The target was a bacterial hemolysin.

Target sequence: MQYSSQWENASLTEAINRFAPNAKPVETSKGKVIYSNNKTGVSVVYDKNGNYFRIEDTTRPRGRNYLDINGNDMNNEIVNGKQRGRNRADYQKITHFNNTD

Starting minibinder sequence: QSILEILQRIIDALEFIVDTLQYKIEDIENAEDDIEPAERANGGRSSRRTRRRKRALERARVRGEREKRAAERALRAVERAYAREQQ

Predicted starting complex, target first:
């Protein structure tokens, strides 16, 4: 079973329309298709091999710059009104989206 | 503690290792892919620093994939042992 069984589910088309409308797709040699919004710095990154995508805020340092489906930064969480760092496994699960299209 | 419980703990550990390596490989691939659009915007030209970085990323990805495949082989072997113990 792929590790993707614990990920979120979302429509690629809807994410593109929301975050990178009218973006020209750019394919990479690693099997990705990137839809960039140059005005916001947000990209939708689709992995053809795994049929999943992530939403990346390219204005932030790589590694922890992925967003949830609503565009929120998920590096931190609020627990009892206090901000704390989100654990890596939870971060992965909520920032990978299995494509439902 | 039972043999099945021991085998299950080993399976859990190997699954964690495989998942960790898969995410590391994903990060490396994304870093490699960042270079391609930047080079395209620069007329296809690549600096010596960029070429060195690409080679370093490729080496890291190959190492990670090798490690992941080894962990997957170990995982499959332990899963077979678990199934045999259930019979």
């Amino acid at each position: 079973m792929q590790y993707s069984s614990q990920w979120e589910n979302a429509s690629l088309t809807e994410a593109i329309n929301r975050f990178a409308p009218n973006a020209k797709p750019v394919e990479t040699s690693k099997g990705k298709v990137i839809y960039s919004n140059n005005k916001t710095g947000v990209s939708v990154v689709y992995d053809k091999n795994g049929n999943y995508f992530r939403i990346e805020d390219t204005t932030r340092p790589r590694g922890r710059n992925y967003l949830d489906i609503n565009g929120n930064d998920m590096n931190n969480e609020i627990v009892n009104g206090k901000q704390r760092g989100r654990n890596r496994a939870d971060y992965q699960k909520i920032t990978h989206f299995n494509n439902t299209d | 503690q039972s043999i099945l419980e021991i085998l299950q703990r080993i399976i859990d550990a190997l699954e964690f290792i495989v998942d960790t390596l898969q995410y590391k490989i994903e990060d490396i691939e994304n870093a490699e892919d960042d270079i391609e659009p930047a080079e395209r915007a620069n007329g296809g030209r690549s600096s010596r620093r960029t070429r060195r970085r690409k080679r370093a990323l490729e080496r890291a990805r190959v190492r990670g994939e090798r490690e992941k495949r080894a962990a997957e082989r170990a995982l499959r072997a332990v899963e077979r042992a678990y199934a045999r113990e259930q019979q």

None of these binders was made or tested, and all structures and binding effects were predicted.

When it came to lysine in place of both Glu29 and Glu36, on the binder's first helix, predicted binding got worse. Glu29 had formed a salt bridge with target Lys32, and Glu36 had hydrogen-bonded to target Ser29. The mutant could not be placed reliably, but added positive charge near the target's lysines was plausibly unfavorable.

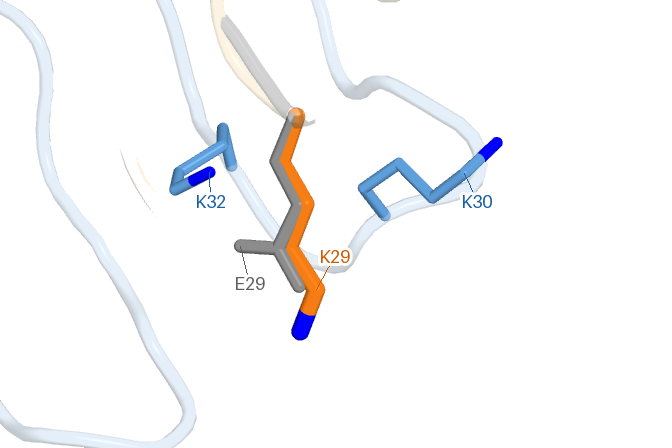
Lysine in place of Glu29, overlaid on the earlier pose, with the old side chain gray, the new one orange and target Lys30 and Lys32 blue. Dashes in these pictures mark polar contacts in a single prediction; the text counts only contacts that most of the models share.

Binding-wise, the mutant with serine in place of Glu36 and valine in place of Arg40 was predicted to be impaired. The original residues had hydrogen-bonded to target Ser29 and grazed target Val26, respectively. Without a dependable model of the complex, the cause remained open.

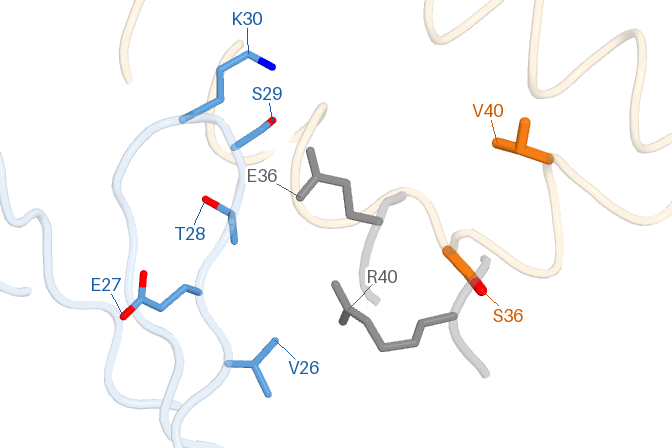
Serine in place of Glu36 and valine in place of Arg40, overlaid on the earlier pose beside target Val26 through Lys30.

Set against the starting design, tryptophan in place of Asn30 with serine in place of Glu36 was predicted to underperform. Asn30 had hydrogen-bonded to target Lys32 and Tyr66, a polar site that might not suit a bulky ring. However, no clear binding mode emerged, and neither swap was isolated.

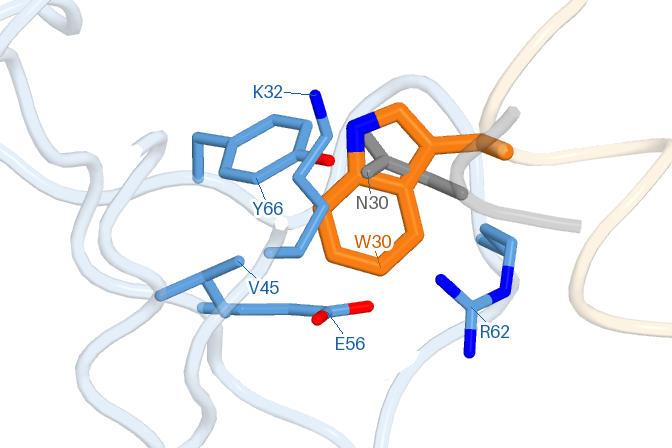
Tryptophan in place of Asn30, near target Lys32, Arg62 and Tyr66.

With aspartate in place of Glu15 and glycine in place of Asp27, computed binding deteriorated. Glu15 had made no steady contact, whereas Asp27 had paired with target Arg88. Glycine removed that charge and may have loosened the helix, although the mutant's placement was uncertain.

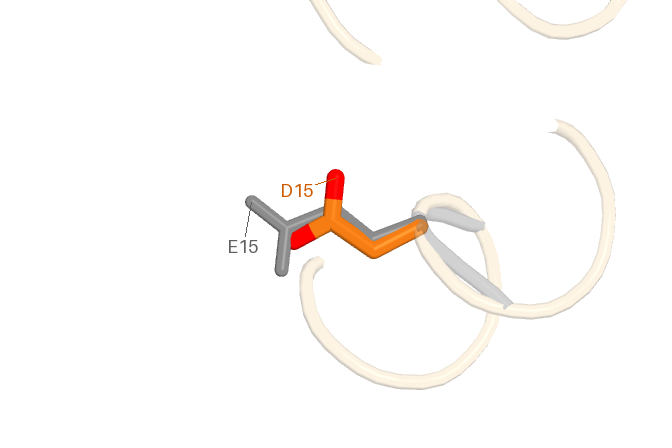
Aspartate in place of Glu15, overlaid on the earlier pose, with no target residue close enough to draw.

As for phenylalanine in place of Gln22 and glutamine in place of Glu79, predicted binding got better. Gln22 had rested against target Tyr3, while Phe22 also reached Trp7 and Tyr52, suggesting that a ring suited this aromatic patch. Binder Asp34 also gained packing against target Arg62. Position 79, on the second helix, made no steady contact before or after, though its contribution was not separated. Both swaps were carried forward.

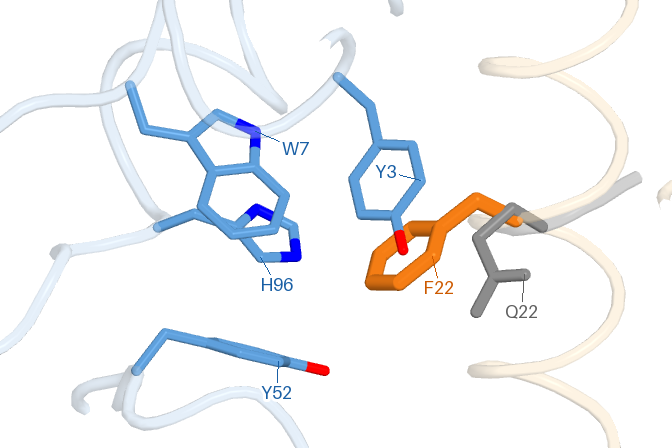
Phenylalanine in place of Gln22, near target Tyr3, Trp7 and Tyr52.

In binding terms, the mutant with leucine in place of Glu26 was predicted to be severely impaired relative to this new best design. Glu26 had hydrogen-bonded to target Tyr52 and His96 and formed a salt bridge with Arg54. Leucine could supply neither interaction, which probably explained the absence of a convincing complex.

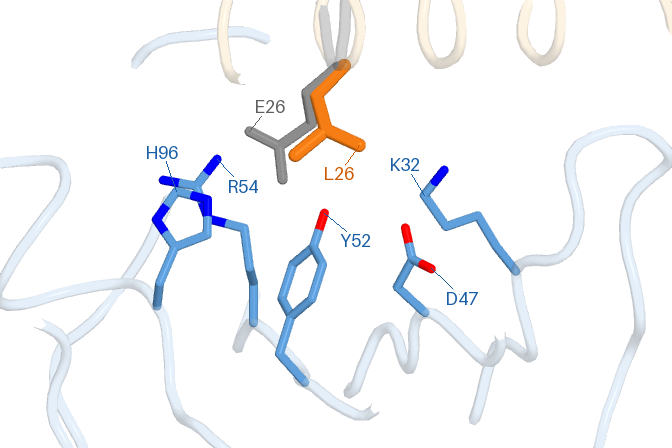
Leucine in place of Glu26, overlaid on the earlier pose near target Tyr52, Arg54 and His96.

Glutamine in place of Phe22, combined with threonine in place of Glu36, was predicted to underperform the best design so far. The binder shifted, with Gln22 contacting target Trp7 and Tyr52 but missing Tyr3, and Thr36 lacking the hydrogen bond to target Ser29. Binder Asn30 also lost its bond to target Tyr66, and new polar contacts elsewhere apparently did not compensate.

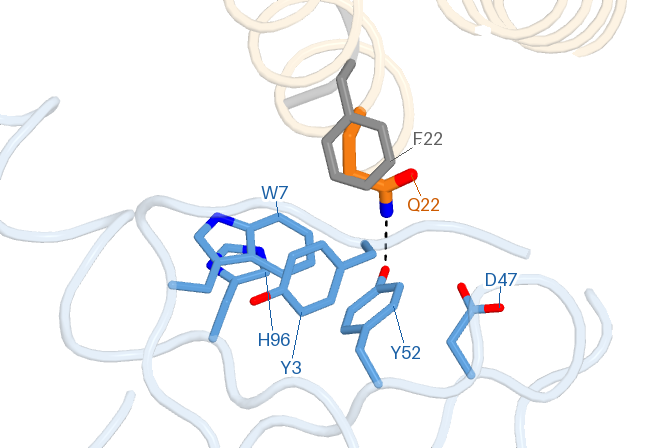
Glutamine in place of Phe22, near target Tyr3, Trp7 and Tyr52.

With tyrosine in place of Asp19 and lysine in place of Glu26, modelled binding deteriorated sharply. Asp19 had lain against target Tyr3. No trustworthy arrangement was found, but reversing the charge that faced target Arg54 was a likely contributor.

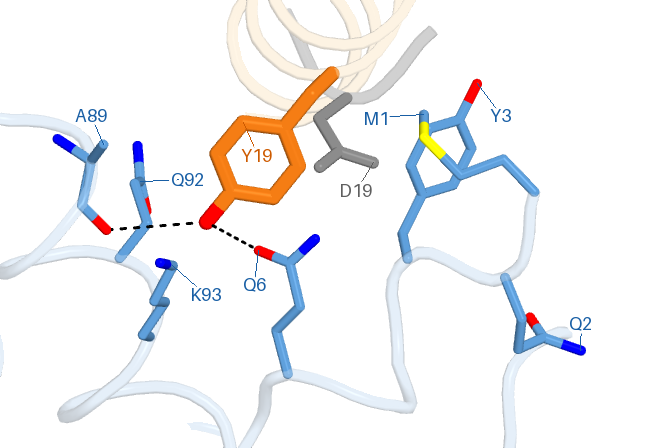
Tyrosine in place of Asp19, near target Gln2, Tyr3 and Gln6.

When it came to tyrosine in place of Glu15 and leucine in place of Glu36, predicted binding stayed about where it was. Tyr15 packed against target Gln2, which glutamate had only brushed, while Leu36 gave up the bond to target Ser29 and binder Glu32 lost packing against target Lys30. These changes may have cancelled or simply mattered little, and neither swap was kept.

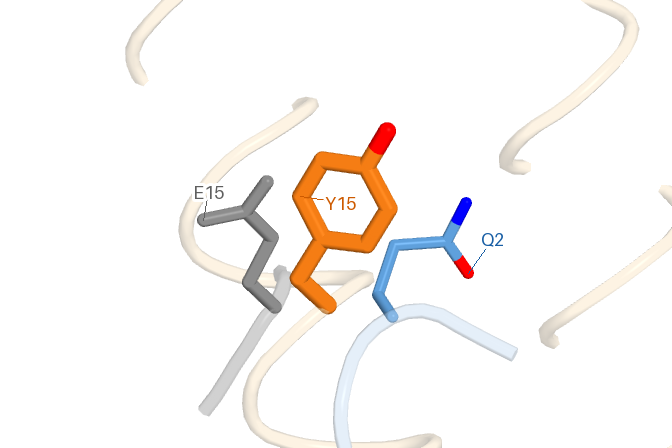
Tyrosine in place of Glu15, beside target Gln2.

Binding-wise, the mutant with glycine in place of Asp19 and serine in place of Glu26 was predicted to be greatly impaired. Its position on the target was unresolved. Serine was presumably too short and too neutral to replace glutamate at target Arg54, and glycine offered no side chain to target Tyr3.

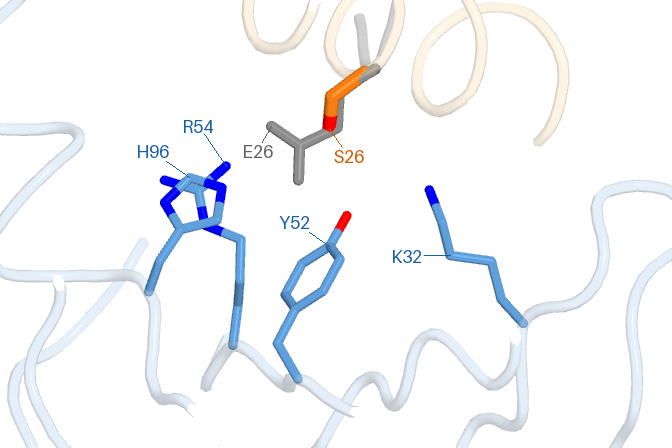
Serine in place of Glu26, near target Tyr52, Arg54 and His96.

Set against the best design so far, leucine in place of Asp19 with aspartate in place of Asn30 roughly matched it in predicted binding. Leu19 still touched target Tyr3, and Asp30 kept the bond to target Tyr66 while adding salt bridges to Lys32 and Arg62. Binder Glu36 lost its bond to target Ser29. The cost of stripping water from the charges may have offset the new bridges, and the pair was not retained.

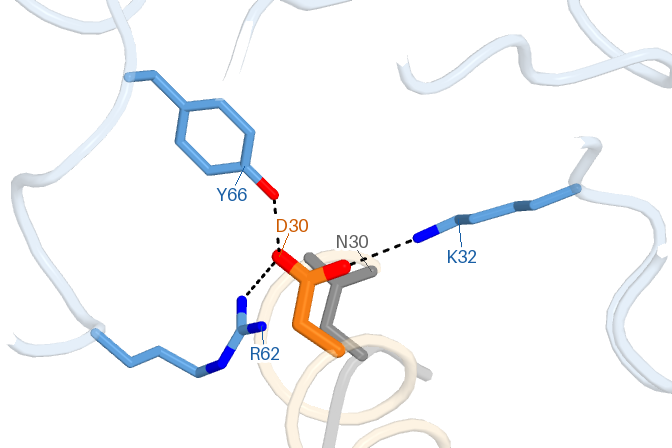
Aspartate in place of Asn30, near target Lys32, Arg62 and Tyr66.

With asparagine in place of Glu36, computed binding held steady. The neutral amide preserved the hydrogen bond to target Ser29, suggesting that a charge was unnecessary here. Glutamate stayed in the design.

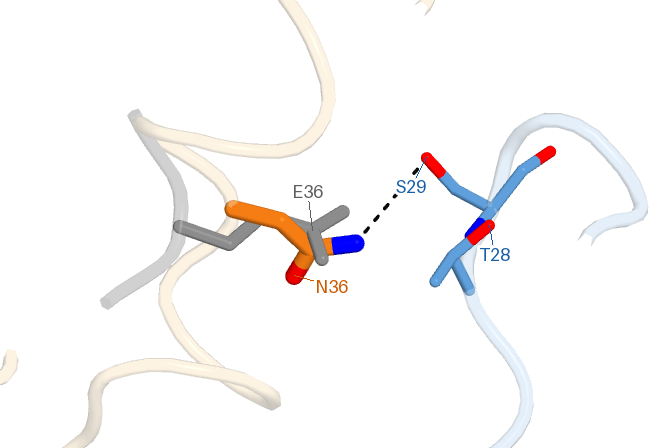
Asparagine in place of Glu36, beside target Thr28 and Ser29.

As for aspartate in place of Glu26, predicted binding got worse. The shorter acid still engaged target Tyr52, Arg54 and His96 and added a salt bridge to Lys32, but it sat close to target Asp47. Repulsion between the two acids may have outweighed the gain.

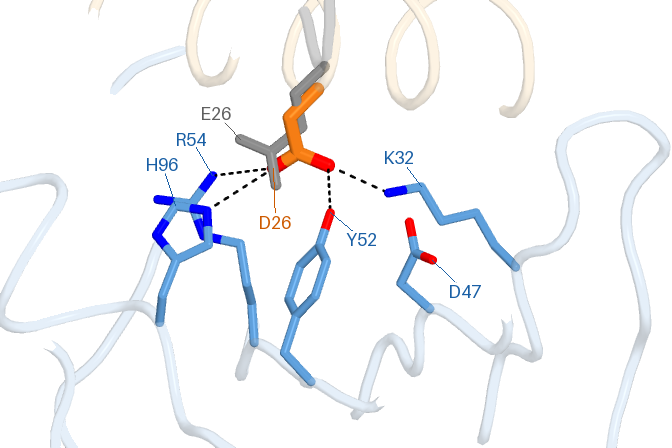
Aspartate in place of Glu26, near target Lys32, Asp47 and Arg54.

In predicted binding, the mutant with only leucine in place of Asp19 was essentially unchanged. Packing against target Tyr3 gave way to a glancing contact with Gln6, implying that the aspartate's contact was dispensable. The swap was not kept.

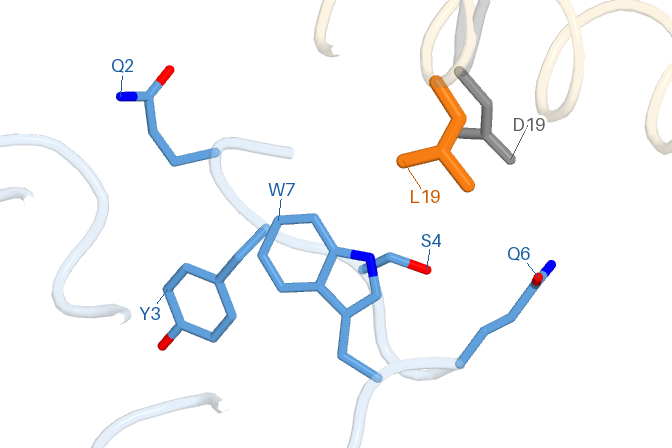
Leucine in place of Asp19, near target Tyr3 and Gln6.

Leucine in place of Pro37 was predicted to outperform the best design so far by a wide margin. Proline had made no steady contact, whereas leucine settled against target Thr28. Binder Glu36 gained packing against target Thr28 and Ser29, and binder Arg40 hydrogen-bonded to the backbone of target Glu27. Because proline disrupts helical hydrogen bonding, its removal may also have let this whole stretch fit better. The swap was carried forward.

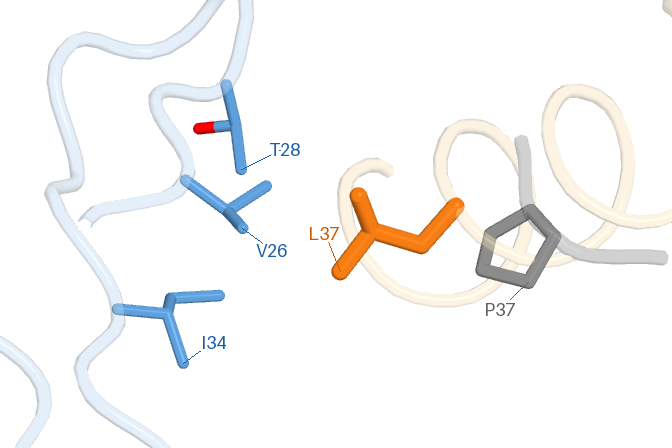
Leucine in place of Pro37, near target Val26, Thr28 and Ile34.

With phenylalanine in place of Glu26 and tyrosine in place of Asp27, modelled binding deteriorated steeply. Phe26 lay against target Lys32, Tyr52, Arg54 and Tyr66 without glutamate's polar bonds, and Tyr27 traded the salt bridge with target Arg88 for contact with Gly63. Binder Tyr23 and Leu37 lost their packing against target Trp7 and Thr28, respectively, suggesting that the rings disturbed the wider fit.

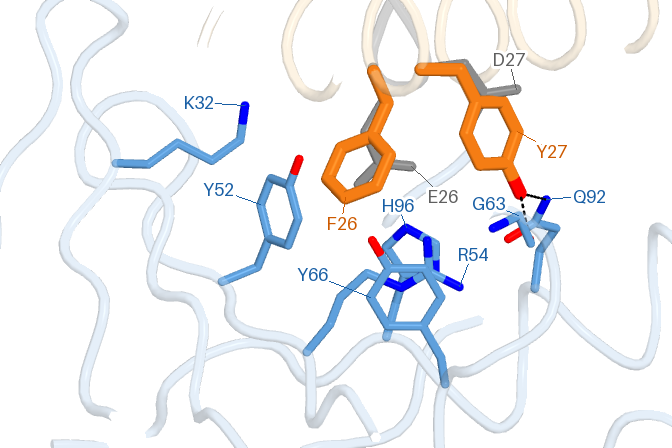
Phenylalanine in place of Glu26 and tyrosine in place of Asp27, near target Tyr52, Arg54 and Gly63.

When it came to tryptophan in place of Glu26 and histidine in place of Arg40, predicted binding got far worse. Trp26 packed broadly and hydrogen-bonded to target Tyr66, but apparently could not replace glutamate's polar network. His40 lost the bond to the backbone of target Glu27, and the same packing by binder Tyr23 and Leu37 disappeared again.

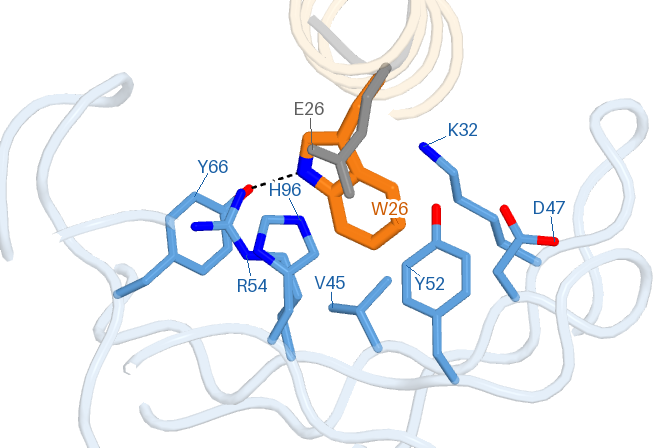
Tryptophan in place of Glu26, near target Val45, Tyr52, Arg54 and Tyr66.

Binding-wise, the mutant with phenylalanine in place of Tyr23 was predicted to be about unchanged. The ring still nestled against target Trp7, Gln92 and His96, so the lost hydrogen bond to Trp7 seemed to matter little. Tyrosine was retained.

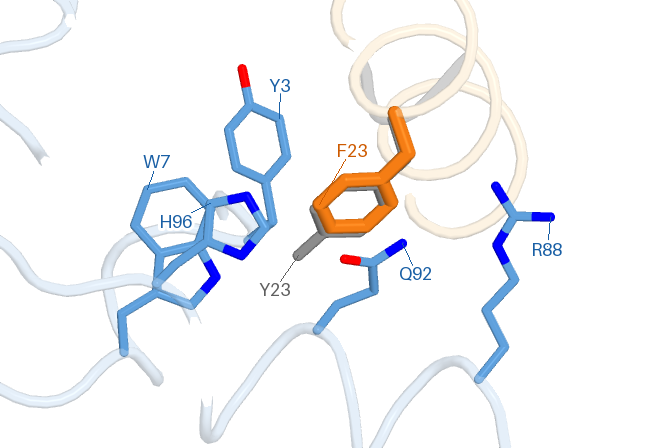
Phenylalanine in place of Tyr23, near target Trp7, Gln92 and His96.

Set against the best design so far, serine in place of Asp19 with aspartate in place of Glu32 was predicted to outperform it. Ser19 still touched target Tyr3, and Asp32 kept the salt bridge to target Lys30, although binder positions 32 and 33 no longer packed against that lysine. These contacts did not explain the gain. Both swaps were kept.

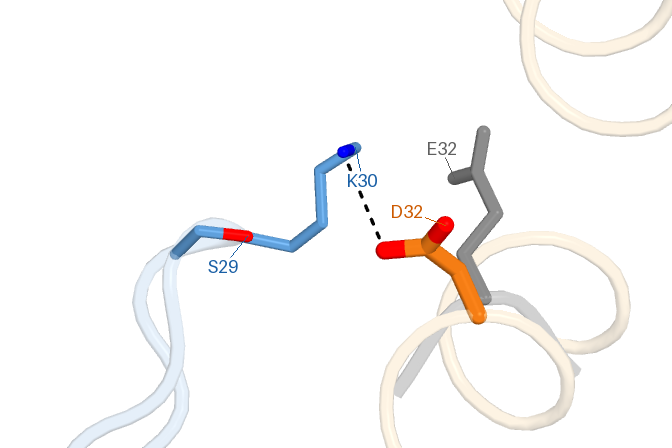
Aspartate in place of Glu32, beside target Ser29 and Lys30.

The best design overall thus carried Ser19, Phe22, Asp32, Leu37 and Gln79. It had a confidently modelled interface and was predicted to bind far better than the starting design.

Final sequence: QSILEILQRIIDALEFIVSTLFYKIEDIENADDDIELAERANGGRSSRRTRRRKRALERARVRGEREKRAAERALRAVQRAYAREQQ

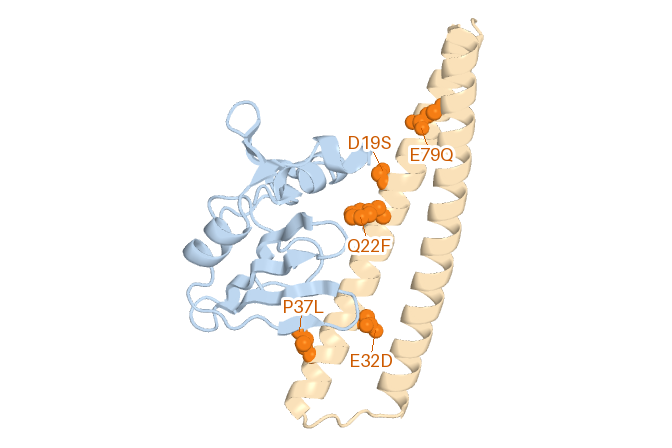
The final complex, with the target pale blue, the binder pale orange and the side chains that differed from the start as orange spheres.

Taken together, the predictions favored an interface carried by the binder's first helix, with glutamate at position 26 meeting target Tyr52, Arg54 and His96. Beside it, they favored aromatic rings at positions 22 and 23 against the target patch around Trp7, though phenylalanine at 22 was never assessed alone. Leucine at position 37, against target Thr28, gave the one large predicted gain. The best design also offered acids at positions 29, 32 and 34 to target Lys32, Lys30 and Arg62, respectively, and a small polar side chain at 30 to target Tyr66, while binder positions 19 and 36 tolerated some variety. The predictions disfavored proline at 37, lysines at 29 and 36 together and, above all, replacing Glu26, where even the shorter aspartate fell behind.